# Fitting a nanobody to the sugar diacid regulator

The binding site on this target, the sugar diacid regulator from Pseudomonadota, poses a problem of mixed chemistry. Its helices expose leucines and aromatic rings among arginines and lysines, close to an acidic chain end. A binder has to cover the oily surface while giving any charge it buries a suitable partner.

Target sequence, possibly one domain of the protein: MRINESSRLRVRIALGNYFIGPGSLVRSYRTARTTMAVGKQRMPGSWAYYYQDLMLPVLLGSLRSGWQADELARPLERLKAMDGNGLLLRTLNAWFLNNVQPTATAKALYIHRNTLEYRLNRISELTGLNLANFDARLLLYVGLQLDED

Starting nanobody: EVQLVESGGGLVRAGGSLRLSCAASLRTVFPLGVHMGWFRQDPGKEREFVAAINWVGGRTSYPDSVKGRFTISKDNARNAVYLQMNNLKPEDTAVYYCAVGMYKMSDPGLYIYWGQGTQVTVSS

Computed backbone of the complex, before any changes:
Amino acid sequence: MRINESSRLRVRIALGNYFIGPGSLVRSYRTARTTMAVGKQRMPGSWAYYYQDLMLPVLLGSLRSGWQADELARPLERLKAMDGNGLLLRTLNAWFLNNVQPTATAKALYIHRNTLEYRLNRISELTGLNLANFDARLLLYVGLQLDED
Amino acid sequence: EVQLVESGGGLVRAGGSLRLSCAASLRTVFPLGVHMGWFRQDPGKEREFVAAINWVGGRTSYPDSVKGRFTISKDNARNAVYLQMNNLKPEDTAVYYCAVGMYKMSDPGLYIYWGQGTQVTVSS
């Protein structure tokens, strides 16, 4: 539950997540502090930050620098290097935007399913990640989140 | 399929303000990495980035040409974004498009769904 973190003027508020079990109060407070830090970085004009709105960047915050971030970025770097016209990157964005659904993705790109399948196979080849595998999809998606401008 | 509907365009004198709205259908559910953005285009020119907001986290981005004058905001419950445009100049005259994409906010090539556009005209 919420820990009082306010001053009376120009207060910024962060709400953590609810946890059950031993240590739940400490974890809720730490989650609120982390949500505040991420929220201030990503939404500096806001006065309230909610963990549920910032869940992925908060949970991945420890990976933003160092060798872990570099390893997560590596497959995307190779894709970007070999995708001179940006077609594969656009295809990847459409694919994730459409929840990895092939029919919806092909429709969004105005291409045939065969063309989409070819492009997804190329993305798999260039990233070294088998996109039929959920873990590979997750690694690539996380890499995109960490490589935001 | 995501459908985007812009509104709020019109004619305004220089120095005035307009507020543009863009709504996605209420049944649309966006994944966490999604951005909604605004682009503008004069006839015969390339689309120019105007503003974007990360749908979940609310992080915003603006080019220098509009920074301090334009503000993007969102209403997740209504699946909508808004563009408040203050201190408008004749060079802001363009068709304004709402768009949805992922990854880099300022790259129109990474935006997948686009609205039909709304005309903004700023008279001297």

All structures here are models, and every binding outcome is computed from them rather than measured. Numbering runs sequentially along each chain and follows no antibody scheme. Mutations are always in the nanobody, whose binding loops are CDR1, CDR2 and CDR3. Each mutant is built from the best design so far, called the reference, and compared with it.

## Near the target's acidic tail

Problem: What does S106→H in CDR3 do to predicted binding?

Solution: Predicted binding is essentially unchanged, and the reference stays. S106 has no consistent contact with the target, and histidine only grazes target D149. Elsewhere, binder L32 comes to rest against target P57. Position 106 seems too peripheral for this swap to matter.

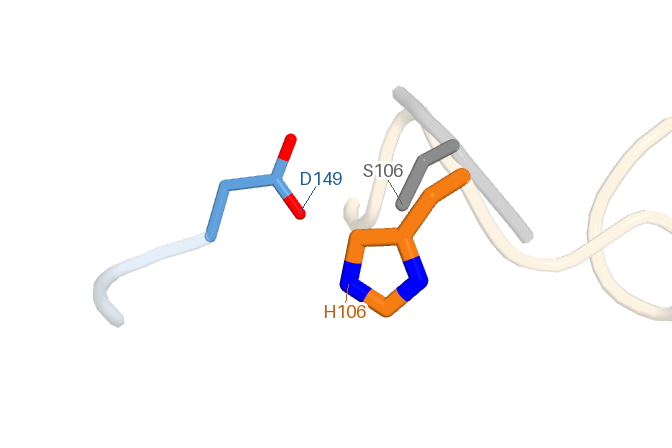
S106→H is shown with target D149, with the old side chain in gray, the new one in orange and target residues in blue. Here and below, any dashes link polar atoms that lie close in one sampled model; the discussion ignores those that don't recur across predictions.

Problem: How does N54→M in CDR2 fare?

Solution: The mutant is a poorer predicted binder and is dropped. N54 lightly touches target E148, whereas methionine finds no lasting partner. A small polar group may suit this acidic neighborhood better, but so faint a contact does not fully explain the result.

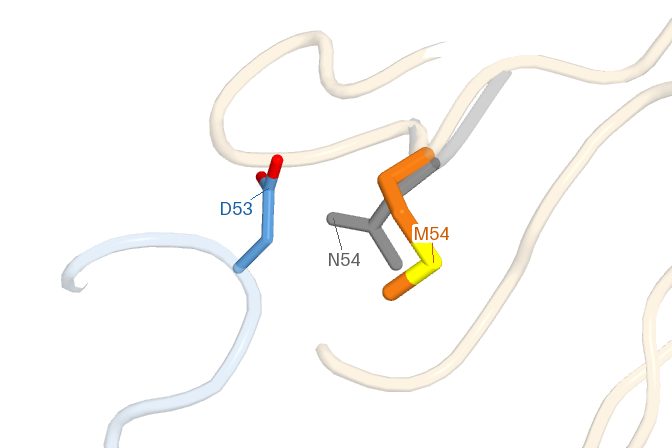
N54→M is shown with target D53, with the old binder superimposed on the new pose.

## CDR1 and the hydrophobic surface

Problem: What follows from P31→W in CDR1?

Solution: Predicted affinity rises, and this mutant becomes the reference. Proline skims target F96, L97, N99 and Y141, while tryptophan settles firmly against L97. A broad ring is a natural cover for an exposed leucine, which probably accounts for the gain, though removing proline may also relax the loop.

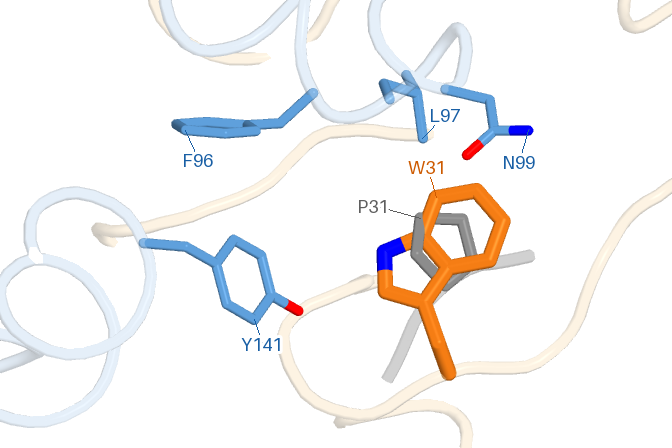
P31→W is shown with target F96, L97, N99 and Y141.

Problem: What happens when L32→F in CDR1 is paired with Y103→A in CDR3?

Solution: The pair is predicted to destabilize the complex, so neither mutation is kept. F32 retains leucine's contact with target L56 and its backbone hydrogen bond to Y141, and trades P57 for side-chain contacts with L60, Y141 and Q145.

Y103 lies against target L89, L144 and D147 and hydrogen-bonds to D147. Alanine only brushes N93, L144 and D147. Binder K104 also loses its hydrogen bond to the target's D147 backbone, and binder R59 nears the like-charged target R64. Losing the tyrosine is a plausible cause, but neither mutation is tested alone.

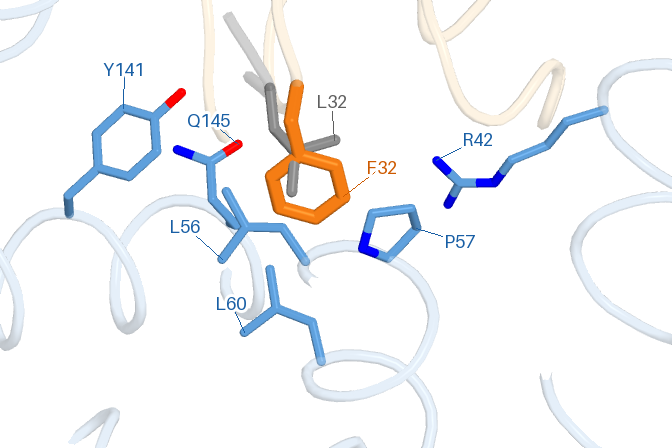
L32→F is shown with target R42, L56, P57, L60, Y141 and Q145.

## The CDR3 and CDR2 faces

Problem: How does the complex respond to G101→R and L110→K, both in CDR3?

Solution: Predicted binding is greatly reduced, and the mutant is discarded. In the reference, G101 just reaches target L97 and L110 leans on target L89. The mutant cannot be placed reliably, so its contacts are unknown. Long, positive side chains would be awkward beside these leucines, and either could be responsible.

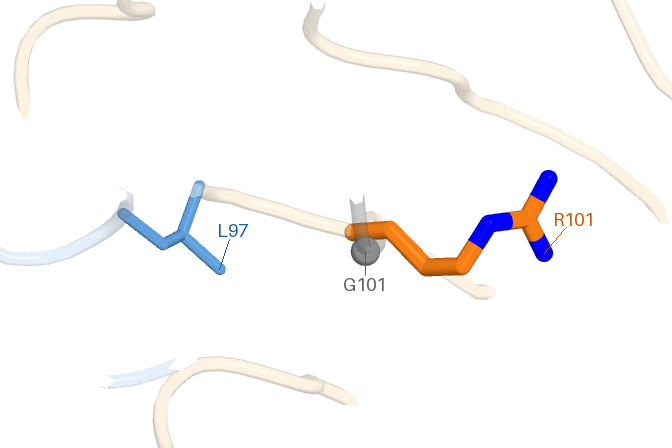
G101→R is shown with target L97, with the mutant superimposed on the earlier design's pose.

Problem: What is the effect of G57→D together with R59→D in CDR2?

Solution: The mutant is inferior by the score, and the reference stands. G57 makes only glancing contact with target R42 and M43, while D57 lies against R42 and forms a salt bridge with it. R59, although close to the like-charged R42, has a salt bridge with target E148, and D59 has no steady contact at all. Binder K104 also loses contact with E148. These losses may outweigh the new ion pair.

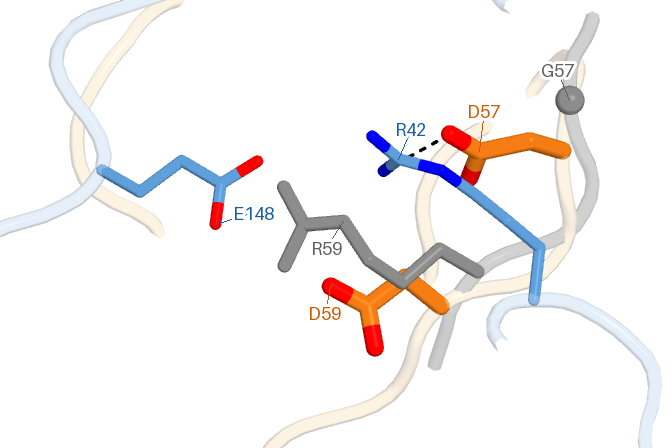
G57→D and R59→D are shown with target R42 and E148.

Problem: Does P108→F in CDR3 alter the prediction?

Solution: Predicted affinity holds about level, and the mutation is not adopted. Proline only skims target R90, and phenylalanine has no regular partner. Binder K104 again slips away from target E148. A large ring seems to offer little where it has no surface to cover.

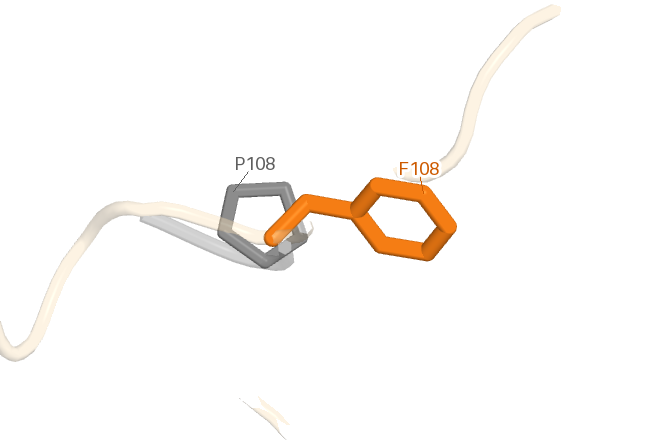
P108→F is shown with no target residue close enough to be drawn.

Problem: What does I112→E in CDR3 do?

Solution: Predicted affinity falls sharply, and isoleucine stays. I112 nestles against target R90, A94 and L97, whereas the mutant yields no trustworthy binding geometry. Although R90 might look like a partner for glutamate, A94 and L97 are nonpolar. Stripping water from a carboxylate there would likely be costly.

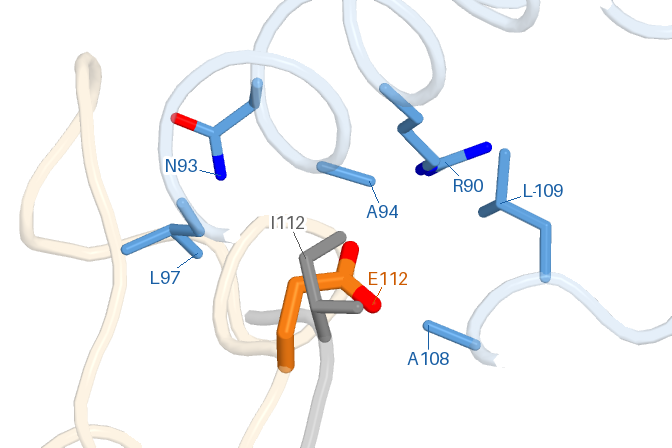
I112→E is shown with target R90, N93, A94, L97, A108 and L109.

## Around target R42 and R90

Problem: How do G57→Q in CDR2 and L110→I in CDR3 fare together?

Solution: Predicted binding is reduced, and both are set aside. Where glycine hardly meets target R42 and M43, Q57 rests against R42 and P57 and makes a backbone hydrogen bond with R42. I110 keeps leucine's contact with target L89 and adds N93. The contacts do not explain the decline, a reminder that touching more of a target need not help.

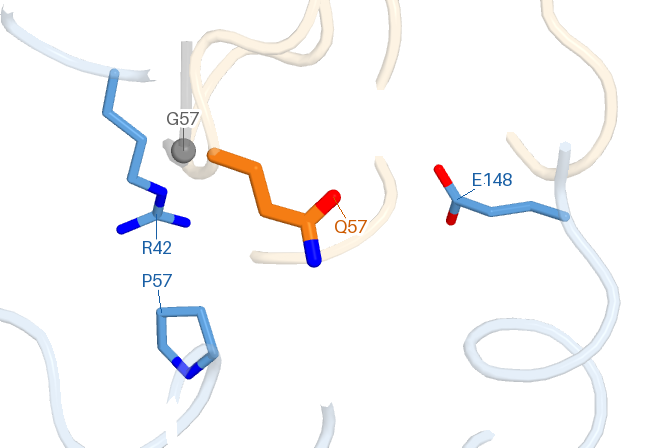
G57→Q is shown with target R42, P57 and E148.

Problem: What comes of G109→L in CDR3?

Solution: This mutation is predicted to stabilize the complex and joins W31 in the reference. Glycine offers only a backbone hydrogen bond to target R90. Leucine preserves that bond and lays its side chain against target G86 and R90. Binder R59 also gains a salt bridge with target D149. Leucine probably fills the space left open by G86 while covering the hydrocarbon stem of R90.

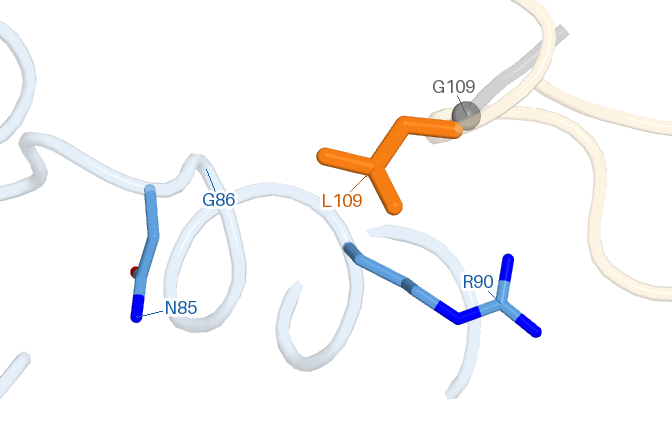
G109→L is shown with target N85, G86 and R90.

Problem: What happens with L109→F and I112→P, both in CDR3?

Solution: The result is a far poorer predicted binder, so the reference is retained. F109 keeps leucine's contacts and adds target L87. P112 still meets target A94 and L97 but gives up isoleucine's contacts with R90 and N93.

The wider interface shifts too. Binder R27 and T28 gain hydrogen bonds to target N99, and T28 to the F96 backbone. Meanwhile, binder W31 leaves target L97, and binder H35 and Y103 lose target E148. Proline may distort the loop and fill the site less well, but the phenylalanine cannot be cleared of blame.

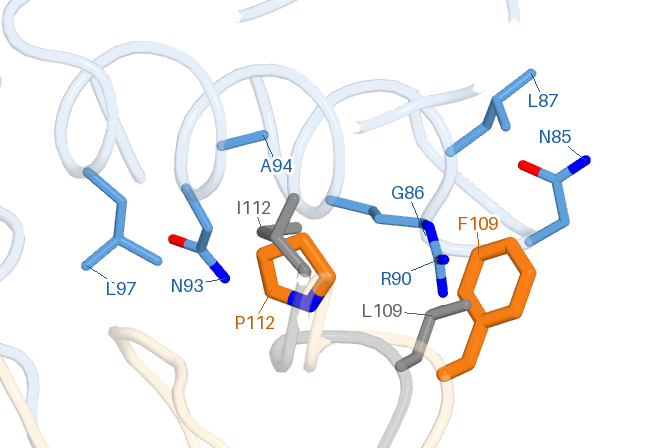
I112→P and L109→F are shown with target N85, G86, L87, R90, N93, A94 and L97.

Problem: What do G57→R in CDR2 and L110→V in CDR3 produce?

Solution: Predicted affinity falls, and neither is carried forward. G57 is in slight contact with target Q41 and R42. Arginine reaches target P57 and forms a salt bridge with E148, but approaches the positive R64. V110 touches target N93 while losing leucine's contact with L89 and its backbone hydrogen bond to N93.

Binder M102 and I112 also loosen their hold on target N93, while binder L32, G33 and V56 gain contacts with target L60, Q145 and R42, respectively. Charge repulsion and an uncovered L89 are both possible costs.

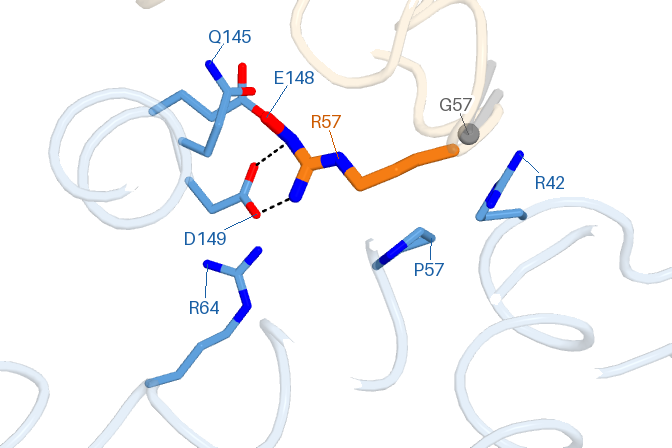
G57→R is shown with target R42, P57, R64, Q145, E148 and D149.

## Across the three loops

Problem: How does L32→M in CDR1 combined with Y103→R in CDR3 compare?

Solution: Predicted binding is severely reduced, and the reference remains. L32 sits against target L56 and makes a backbone hydrogen bond to Y141. Y103 spans target L89, L144, D147 and E148 and hydrogen-bonds to D147. The mutant has no dependable pose. Arginine might suit the acids but, like alanine, lacks a ring to cover the leucines. That remains an inference, since position 32 changes in both cases.

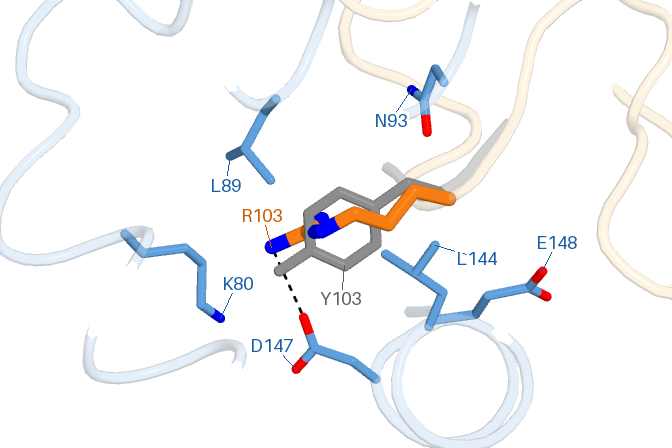
Y103→R is shown with target K80, L89, N93, L144, D147 and E148.

Problem: What is the effect of V100→M in CDR3?

Solution: The mutation is predicted to destabilize the complex and is not kept. Valine fits against target L97, while methionine only grazes it. Both are hydrophobic, so the compact, branched shape of valine is the likely advantage.

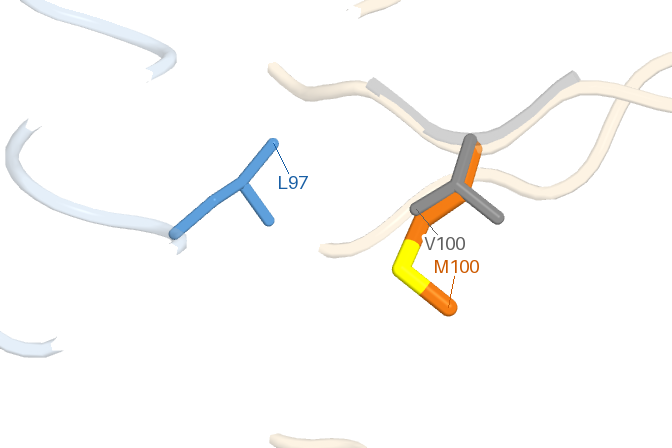
V100→M is shown with target L97.

Problem: What results from G57→E in CDR2 with L110→F in CDR3?

Solution: The mutant is superior by the score and becomes the reference. In place of glycine's faint contacts with target Q41 and R42, E57 lies along R42 and P57 and forms a salt bridge with R42. F110 keeps target L89 covered and extends to R90, though leucine's backbone hydrogen bond to N93 is gone.

Binder Y103 and Y113 gain contact with target N93 and N98, respectively, while binder M102 loses its hydrogen bond to N93 and I112 its contact there. Unlike the D57 mutant, this one pairs with target R42 while retaining binder R59. Both new side chains look chemically suitable, but their contributions cannot be separated.

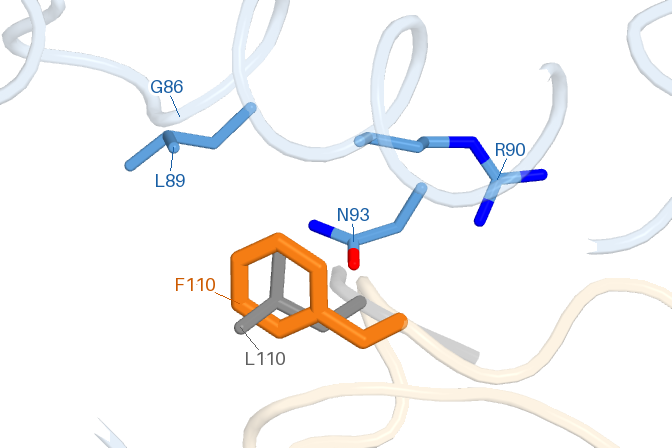
L110→F is shown with target G86, L89, R90 and N93.

## The assembled interface

The best design overall carries P31→W, G57→E, G109→L and L110→F. It is a far better predicted binder than the starting nanobody, and its interface is modelled with confidence.

Final sequence: EVQLVESGGGLVRAGGSLRLSCAASLRTVFWLGVHMGWFRQDPGKEREFVAAINWVEGRTSYPDSVKGRFTISKDNARNAVYLQMNNLKPEDTAVYYCAVGMYKMSDPLFYIYWGQGTQVTVSS

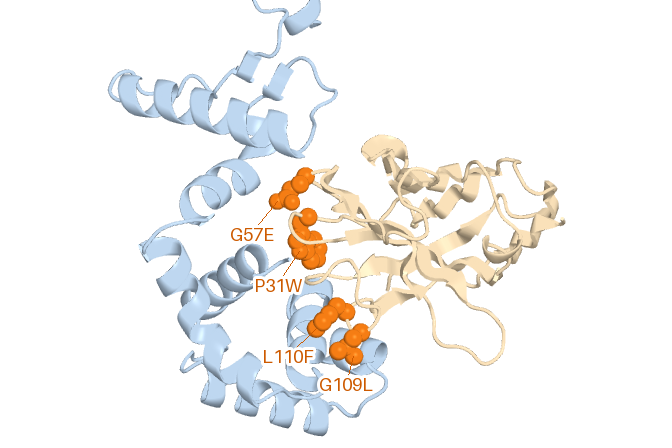
The whole final complex is shown with the target in pale blue, the binder in pale orange and the side chains that differ from the start as orange spheres.

## What the target wants from a binder

The predictions favor a hydrophobic cover over target L97, supplied by binder W31, V34, V100, M102, I112 and Y113. Single mutations support a broad ring at 31, compact valine at 100 and nonpolar isoleucine at 112. They also support leucine at 109, against target G86 and R90.

Evidence from paired mutations is less direct. It favors keeping binder L32 by target L56, and binder Y103 with its ring on target L89 and L144 and its hydroxyl near D147. It also favors the combination of binder F110, over target L89 and R90, with binder E57, beside target R42. Opposite charges meet at the edges of the final model, where binder R59, K104 and E1 pair with target E148, D149 and K107, respectively.

The predictions argue against glutamate at binder position 112 and methionine at 54 or 100. They also caution against the combinations that remove R59 or Y103, put proline at 112, or bring positive charges to 101 and 110. Added bulk at 106 or 108, where it scarcely meets the target, brings no predicted benefit.